Scientist: The target is FAD assembly factor SdhE from Pseudomonadota: METSAMAPDKELIDERALSKLKWRCRRGLLENDIFIERFFRRFESNLTVGQGQGLSALMELSDKDLLDLHLERKSLAQVIAGAQVSVDLDRDDVREVLCMLKKPLER

The starting binder is this nanobody: DVQLVESGGGLVQPGGSLRLSCAASGFTFGLYSMGWFRQAPGKEREFIGAITGAGGKTYYAVSEKGRFTISRDNSKNTLYLQMNSLRPEDTAVYYCAAVWIGMKISGGGLVDYWGQGTLVTVSS

Backbone model:
């Protein structure tokens, strides 16, 4: 029995994990919820495990810091320097997902 | 239908080595941080160490002196604990544990999933 192997972080998130991720990403600030809803609408059918890892890390931020990142009021480096978060945000998967949150999806 | 199944326990002489495995199924392994705990007879469950889901960063309880190494292979949905220079005080049931990737594993924290445990006995 042989299957095509794929790097684990490149595998697509299964439906159960996607549902848990979407639930865990809900916020209380309307503007952030709009960004996050748009992100899932655009990417959920092709969301990888690695992208789920990066998104989960960003969700540790306060609503204020997440909004500031999206509106480009602060860079990721500025948020890391000023935020009291226990999660490591200085990672390539975080940078990738932040770009996806801000970037319009091309057709 | 989440399962965490530890294996590799057994009887080993002092100074010996063992490698424990924890096979995971029923959840997306890469979205969970994984850890090892142990419980010696008559004692409370003790945190050994953990490895994050992303980046594979490890952290260990202060009491460990570099004899134990945690690794994971996300392509095999498997967590490992390499134990070297074993001592009688290491005799315990060893448990693997999983928490959602955004949570930190600690001795007093909530754990999403527990394994059944594997017995390690270190005796001459």
């Amino acid at each position: 029995m042989e299957t095509s192997a794929m790097a684990p972080d490149k595998e697509l998130i299964d439906e159960r994990a996607l549902s848990k991720l979407k639930w865990r990403c809900r916020r209380g600030l309307l503007e952030n919820d709009i960004f996050i809803e748009r992100f899932f609408r655009r990417f959920e059918s092709n969301l990888t495990v690695g992208q789920g890892q990066g998104l989960s890390a960003l969700m540790e931020l306060s609503d204020k810091d997440l909004l500031d990142l999206h509106l480009e009021r602060k860079s990721l480096a500025q948020v890391i320097a000023g935020a009291q978060v226990s999660v490591d945000l200085d990672r390539d998967d975080v940078r990738e997902v932040l770009c996806m949150l801000k970037k319009p999806l091309e057709r | 239908d989440v399962q965490l199944v530890e294996s590799g326990g057994g009887l080993v002489q002092p100074g010996g080595s063992l490698r424990l495995s924890c096979a995971a199924s029923g959840f997306t392994f890469g979205l969970y941080s994984m850890g090892w705990f142990r419980q010696a007879p008559g004692k409370e469950r003790e945190f050994i160490g953990a490895i994050t889901g992303a980046g594979g960063k490890t952290y260990y309880a202060v009491s460990e002196k570099g004899r134990f190494t945690i690794s994971r292979d996300n392509s095999k949905n498997t967590l490992y604990l390499q134990m070297n220079s074993l001592r009688p005080e290491d005799t315990a049931v060893y448990y693997c544990a999983a928490v959602w990737i955004g949570m930190k594993i600690s001795g007093g924290g909530l754990v999403d999933y527990w394994g059944q445990g594997t017995l390690v006995t270190v005796s001459s």

How does it sit?

Colleague: The structures and binding outcomes here are all computed, not measured. Numbering runs sequentially along each chain, with no antibody scheme.

In CDR1, Thr28 hydrogen-bonds to target Asp14 and touches Val49, while Leu31 rests against target Ile13, Gly52 and Gln53. The backbones of binder Gly26 and Gly30 bond to target Arg16 and Gln53, respectively. In CDR2, Ala54 meets target Gln53, and Lys57 forms a salt bridge with target Asp88. CDR3 lays Trp100 across target Lys20, Leu21 and Arg24, and Ile101 against target Gln53. Framework Asn74 and Ser75 touch target Pro8.

Scientist: Is mutating binder threonine 28 to asparagine expected to keep, gain or lose binding?

Colleague: It is likely to lose a great deal. Threonine's hydroxyl and methyl suit target Asp14 and Val49, but this candidate has no reliable modelled placement, so the cause is unclear.

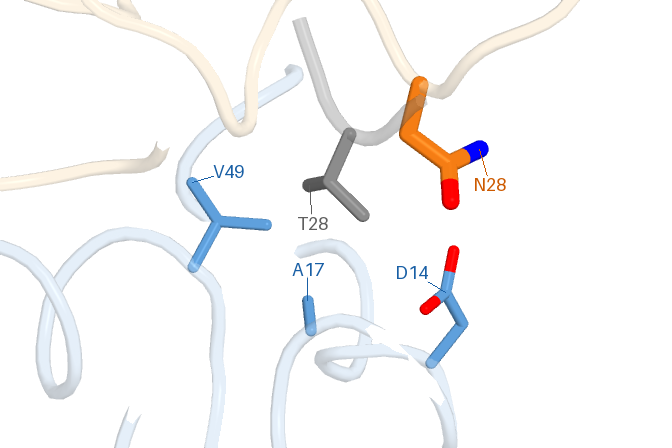
Threonine 28 to asparagine near target Asp14, Ala17 and Val49, with the old side chain gray, the new one orange and target residues blue. Dashes in these pictures mark polar contacts in a single prediction; the text follows the consensus of the predictions, so the two can differ.

Scientist: Does aspartate 112 to glutamate, in CDR3, help or hurt?

Colleague: It helps, by prediction. Aspartate makes no lasting contact, whereas glutamate forms a salt bridge with target Lys20. The extra methylene probably brings the charge within reach. This becomes the working design.

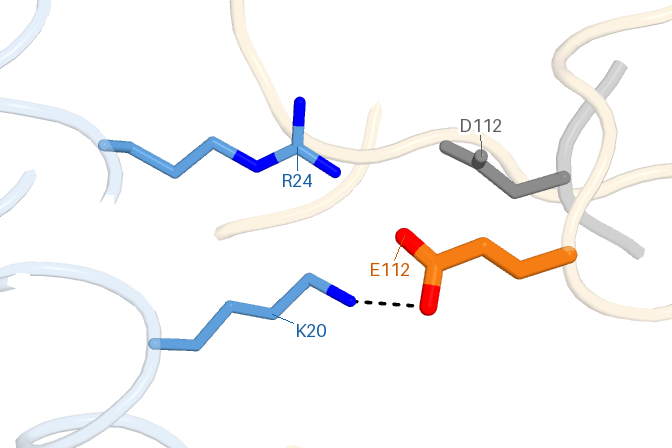
Aspartate 112 to glutamate, with target Lys20 and Arg24.

Scientist: If alanine 54 were mutated to histidine, would the binder lose grip?

Colleague: No, its predicted grip stays about the same. Histidine keeps the contact with target Gln53 and reaches Arg91 too, without evident benefit. Alanine stays.

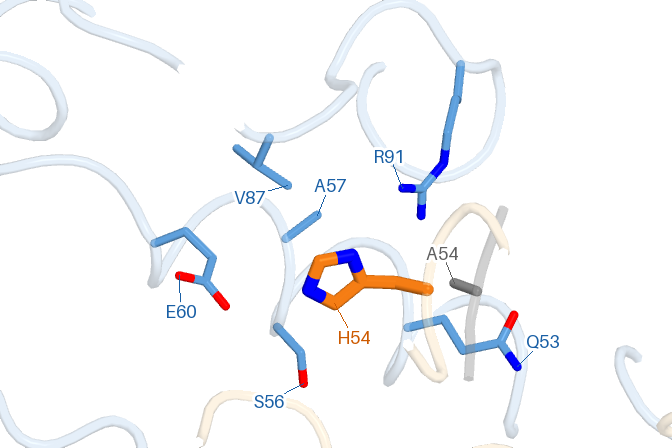
Alanine 54 to histidine, with target residues including Gln53 and Arg91.

Scientist: Does glycine 102 to threonine strengthen the hold?

Colleague: No, computed binding stays roughly where it was. This CDR3 glycine grazes target Glu60, while threonine leans on target Ser56. The exchange seems to add little and is not kept.

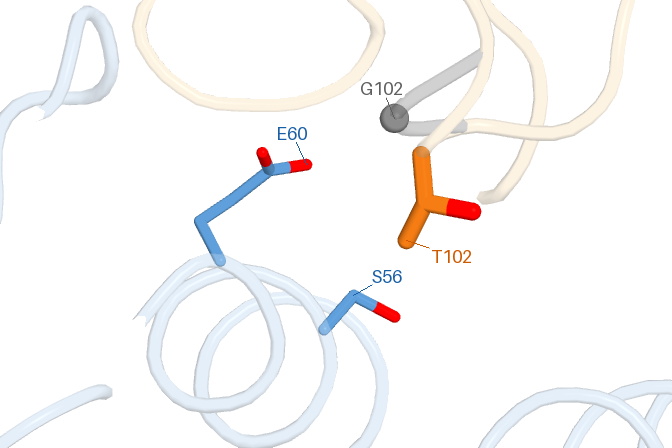
Glycine 102 to threonine, with target Ser56 and Glu60.

Scientist: What is expected from glutamate 112 to histidine?

Colleague: A large loss of binding, with no dependable bound arrangement. Histidine lacks a negative charge, so it presumably cannot replace the salt bridge to target Lys20.

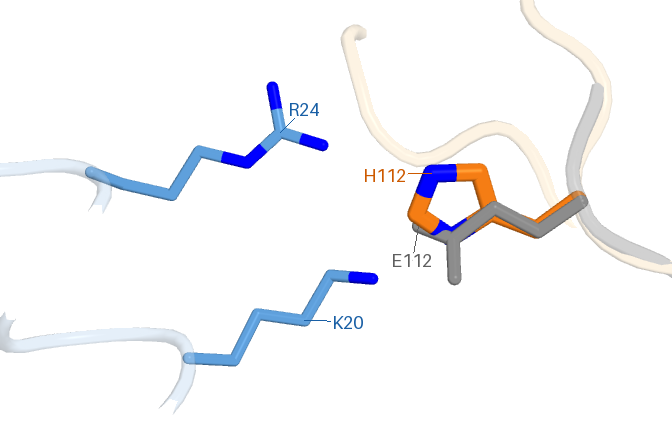
Glutamate 112 to histidine, laid onto the earlier design's pose, with target Lys20 and Arg24.

Scientist: Does tyrosine 32 to threonine, in CDR1, help or hurt?

Colleague: It hurts predicted binding badly, leaving the docking uncertain. Tyrosine only brushes target Lys20, so direct contacts do not explain this. Its ring may support the binder's own loops.

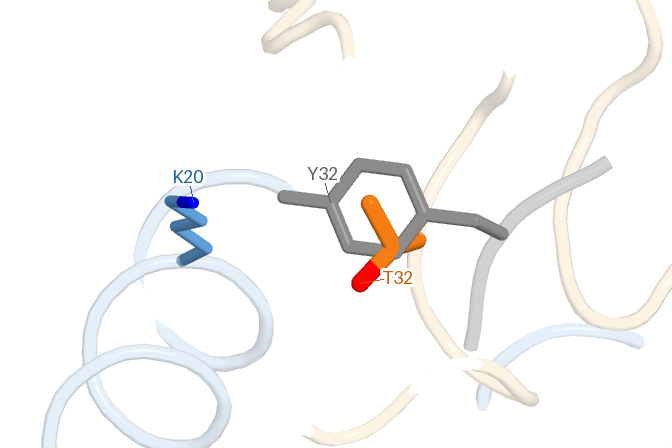
Tyrosine 32 to threonine, with target Lys20.

Scientist: Would alanine 54 to glutamine together with lysine 57 to leucine loosen the grip?

Colleague: Yes, the modelled grip loosens greatly. In the working design, Ala54 touches target Gln53 and Lys57 hydrogen-bonds to the backbone of target Ser86. Leucine's side chain cannot make that bond, but with two mutations and no trustworthy structure, neither can be singled out.

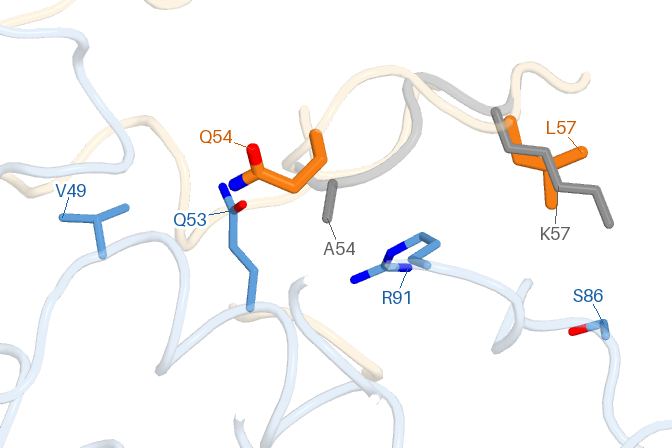
Alanine 54 to glutamine and lysine 57 to leucine, laid onto the earlier design's pose, with target Val49, Gln53, Ser86 and Arg91.

Scientist: Does isoleucine 101 to histidine, with glutamate 112 to aspartate, strengthen the hold?

Colleague: No, predicted binding gets far weaker, and no clear placement emerges. A polar ring replaces the hydrophobic side chain against target Gln53, and the shorter acid probably misses target Lys20. Either could contribute.

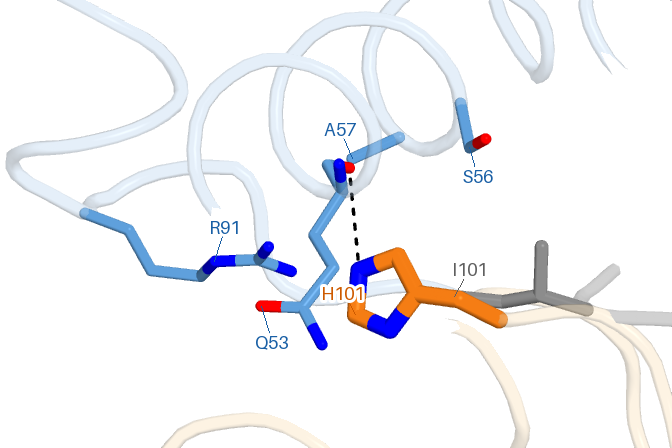
Isoleucine 101 to histidine, with target Gln53, Ser56, Ala57 and Arg91.

Scientist: Should tryptophan 100 to leucine keep, gain or lose binding?

Colleague: It is likely to lose heavily, and the candidate cannot be placed with confidence. The broad indole spans target Lys20, Leu21 and Arg24, a helical surface that leucine is probably too small to cover.

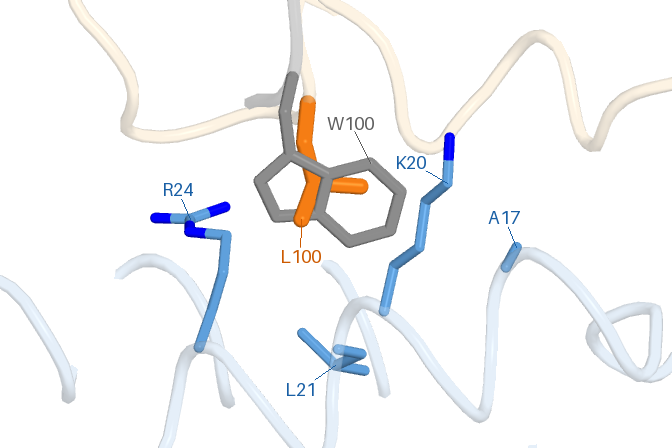
Tryptophan 100 to leucine, with target Ala17, Lys20, Leu21 and Arg24.

Scientist: On the working design with Glu112, does threonine 28 to asparagine help or hurt?

Colleague: Here it is predicted to help. Threonine bonds only to target Asp14. Asparagine bonds to target Glu11 and the backbones of Leu12 and Asp14, and nestles against Ile13 and Val49. An amide both donates and accepts hydrogen bonds, which suits this target loop.

The earlier asparagine candidate differs only in having Asp112, so the Glu112 salt bridge may steady the complex enough for these bonds to form. Asn28 joins the working design.

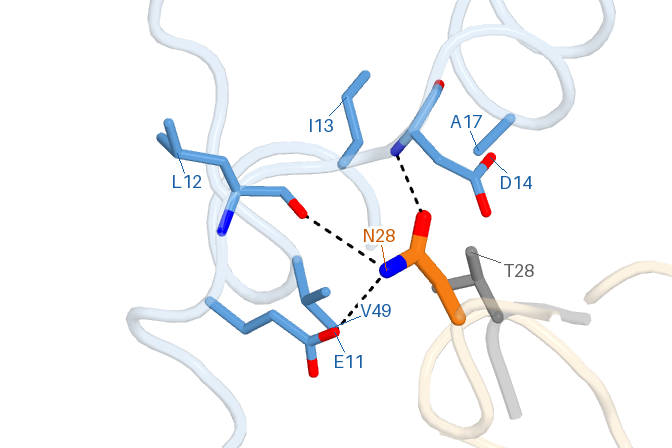
Threonine 28 to asparagine, with target Glu11, Leu12, Ile13, Asp14 and Val49.

Scientist: With asparagine 28 to histidine and tyrosine 32 to glutamine, would the binder lose grip?

Colleague: Yes, its computed grip loosens sharply, and its position is unresolved. Histidine may not fit the amide's network along the target loop, and glutamine removes the ring that skims target Arg16 and Lys20. Their effects cannot be separated.

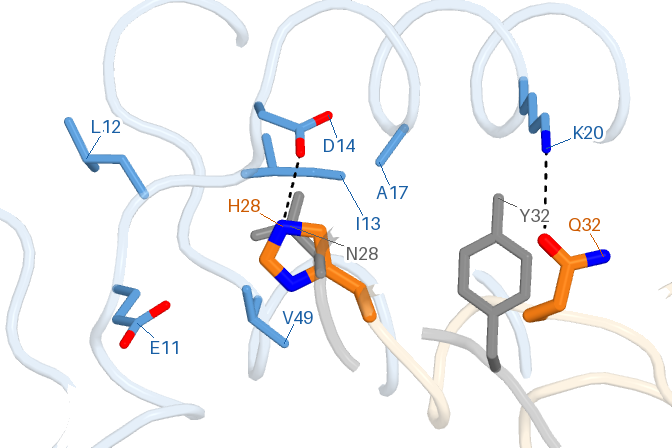
Asparagine 28 to histidine and tyrosine 32 to glutamine, with target Glu11 through Asp14, Lys20 and Val49.

Scientist: Does tyrosine 32 to phenylalanine, with lysine 57 to arginine, strengthen the hold?

Colleague: No, modelled binding gets weaker. Phenylalanine gives up tyrosine's faint contacts, and arginine, like lysine here, only grazes the target around Ser86 and Asp88. Binder Asn28 also loses its bond to target Glu11. Which mutation is responsible remains open.

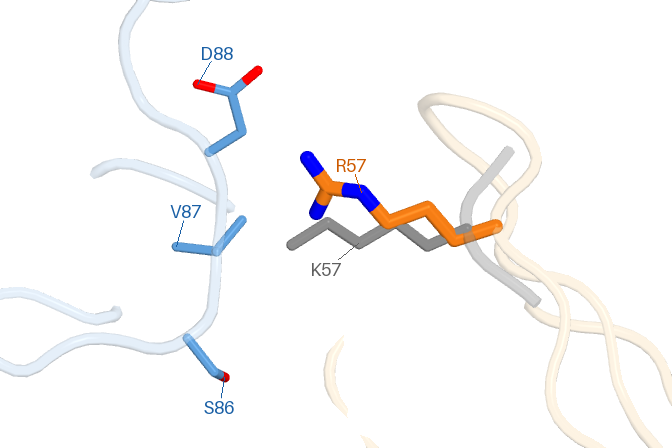
Lysine 57 to arginine, with target Ser86, Val87 and Asp88.

Scientist: Do serine 33 to asparagine and alanine 54 to histidine together help or hurt?

Colleague: They help, by prediction. Position 33, in CDR1, has no consistent target contact before or after. His54 again lies against target Gln53 and Arg91, and the backbone of binder Gly53 gains a hydrogen bond to target Gln53. Histidine alone is neutral in the Thr28 background, so Asn33 may adjust the loops, but no candidate isolates it. Both enter the working design.

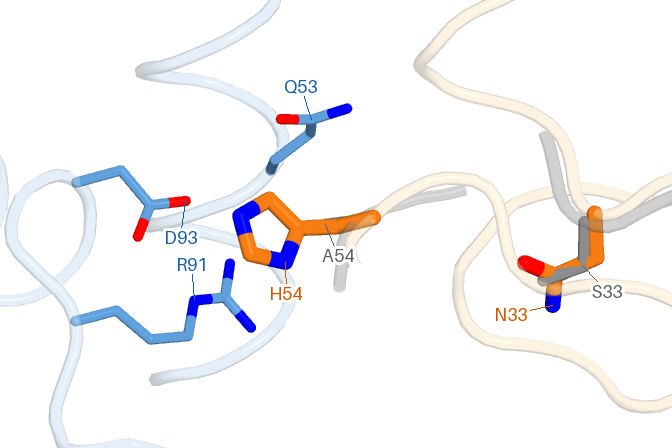
Serine 33 to asparagine and alanine 54 to histidine, with target Gln53, Arg91 and Asp93.

Scientist: Is binder glycine 53 to methionine expected to keep, gain or lose binding?

Colleague: A large loss is likely. Methionine presses against target Gln53 in place of the backbone bond. Binder Ile101 shifts from target Gln53 to Ser56, and binder Met103 leaves target Arg24. Although His54 gains a bond to target Arg91, the added bulk in CDR2 seems to disturb the fit.

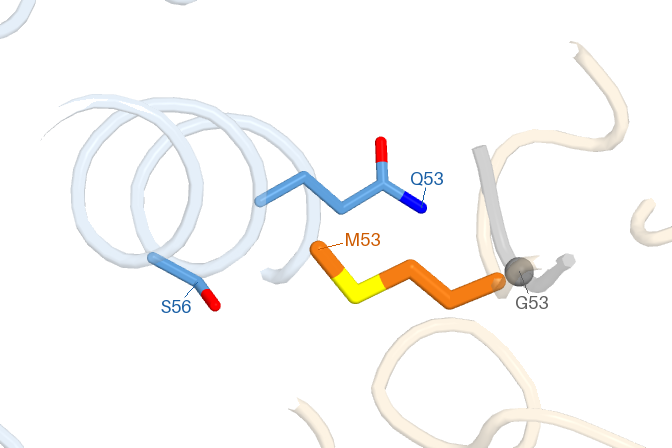
Binder glycine 53 to methionine, with target Gln53 and Ser56.

Scientist: Would tryptophan 100 to leucine plus methionine 103 to leucine loosen the grip?

Colleague: Yes, the predicted grip is far looser. Leu100 keeps target Lys20 and Arg24 but misses Ala17 and Leu21, and Leu103 scarcely reaches target Arg24. Binder Leu31 also leaves target Gln53. New hydrogen bonds, from His54 to target Arg91 and from the Ile101 backbone to target Arg24, do not compensate. Given how Leu100 fares alone, the missing indole probably matters.

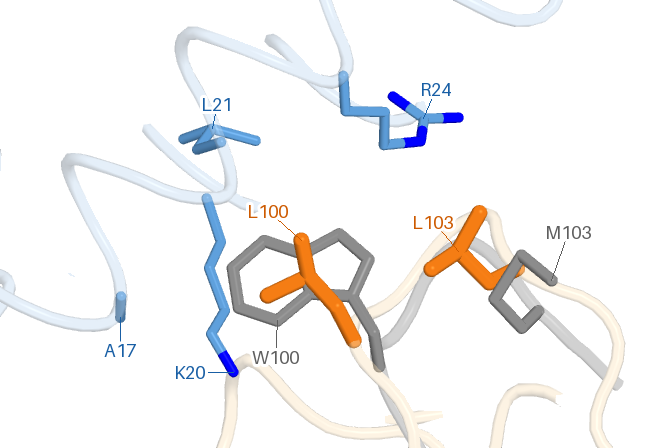
Tryptophan 100 to leucine and methionine 103 to leucine, with target Ala17, Lys20, Leu21 and Arg24.

Scientist: Does isoleucine 101 to tryptophan strengthen the hold?

Colleague: No, computed binding gets much weaker, with no convincing docking. Isoleucine fits against target Gln53, where an indole may be too large.

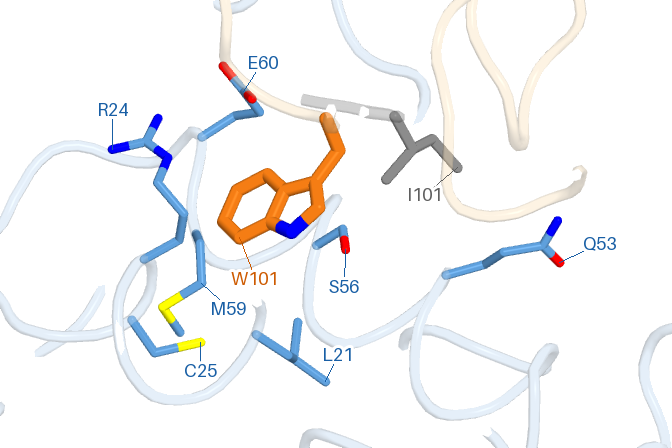
Isoleucine 101 to tryptophan, with target residues including Leu21, Arg24, Gln53 and Ser56.

Scientist: Which candidate is best overall?

Colleague: The one carrying Asn28, Asn33, His54 and Glu112. It has a confidently modelled interface and is predicted to bind far better than the start: DVQLVESGGGLVQPGGSLRLSCAASGFNFGLYNMGWFRQAPGKEREFIGAITGHGGKTYYAVSEKGRFTISRDNSKNTLYLQMNSLRPEDTAVYYCAAVWIGMKISGGGLVEYWGQGTLVTVSS

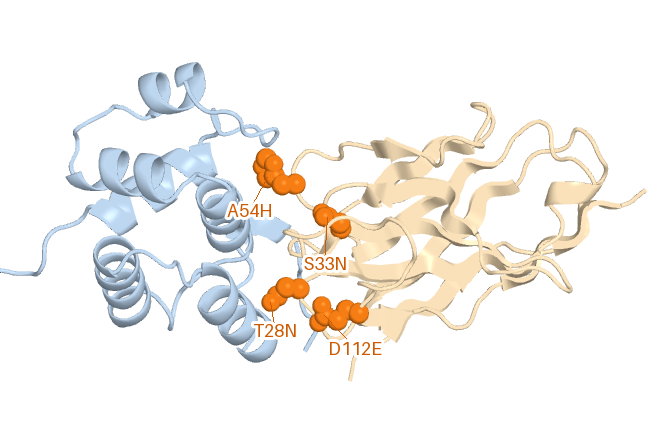
The whole final complex, with the target pale blue, the binder pale orange and side chains that differ from the start as orange spheres.

Scientist: What does this target want from a binder?

Colleague: Along the target helix bearing Lys20 and Arg24, the predictions favor a long acid at binder position 112 and a broad aromatic at 100, with Met103 alongside. With Glu112 present, they favor a small amide at 28 for the backbone of target Leu12 and Asp14. Around target Gln53, they favor backbone bonds from binder Gly30 and Gly53, aliphatic packing from Leu31 and Ile101, and His54 paired with Asn33. They also favor keeping binder Tyr32, despite its sparse contacts.

They disfavor shortening the acid at 112 or removing its charge, shrinking position 100, and adding bulk at binder positions 53 or 101.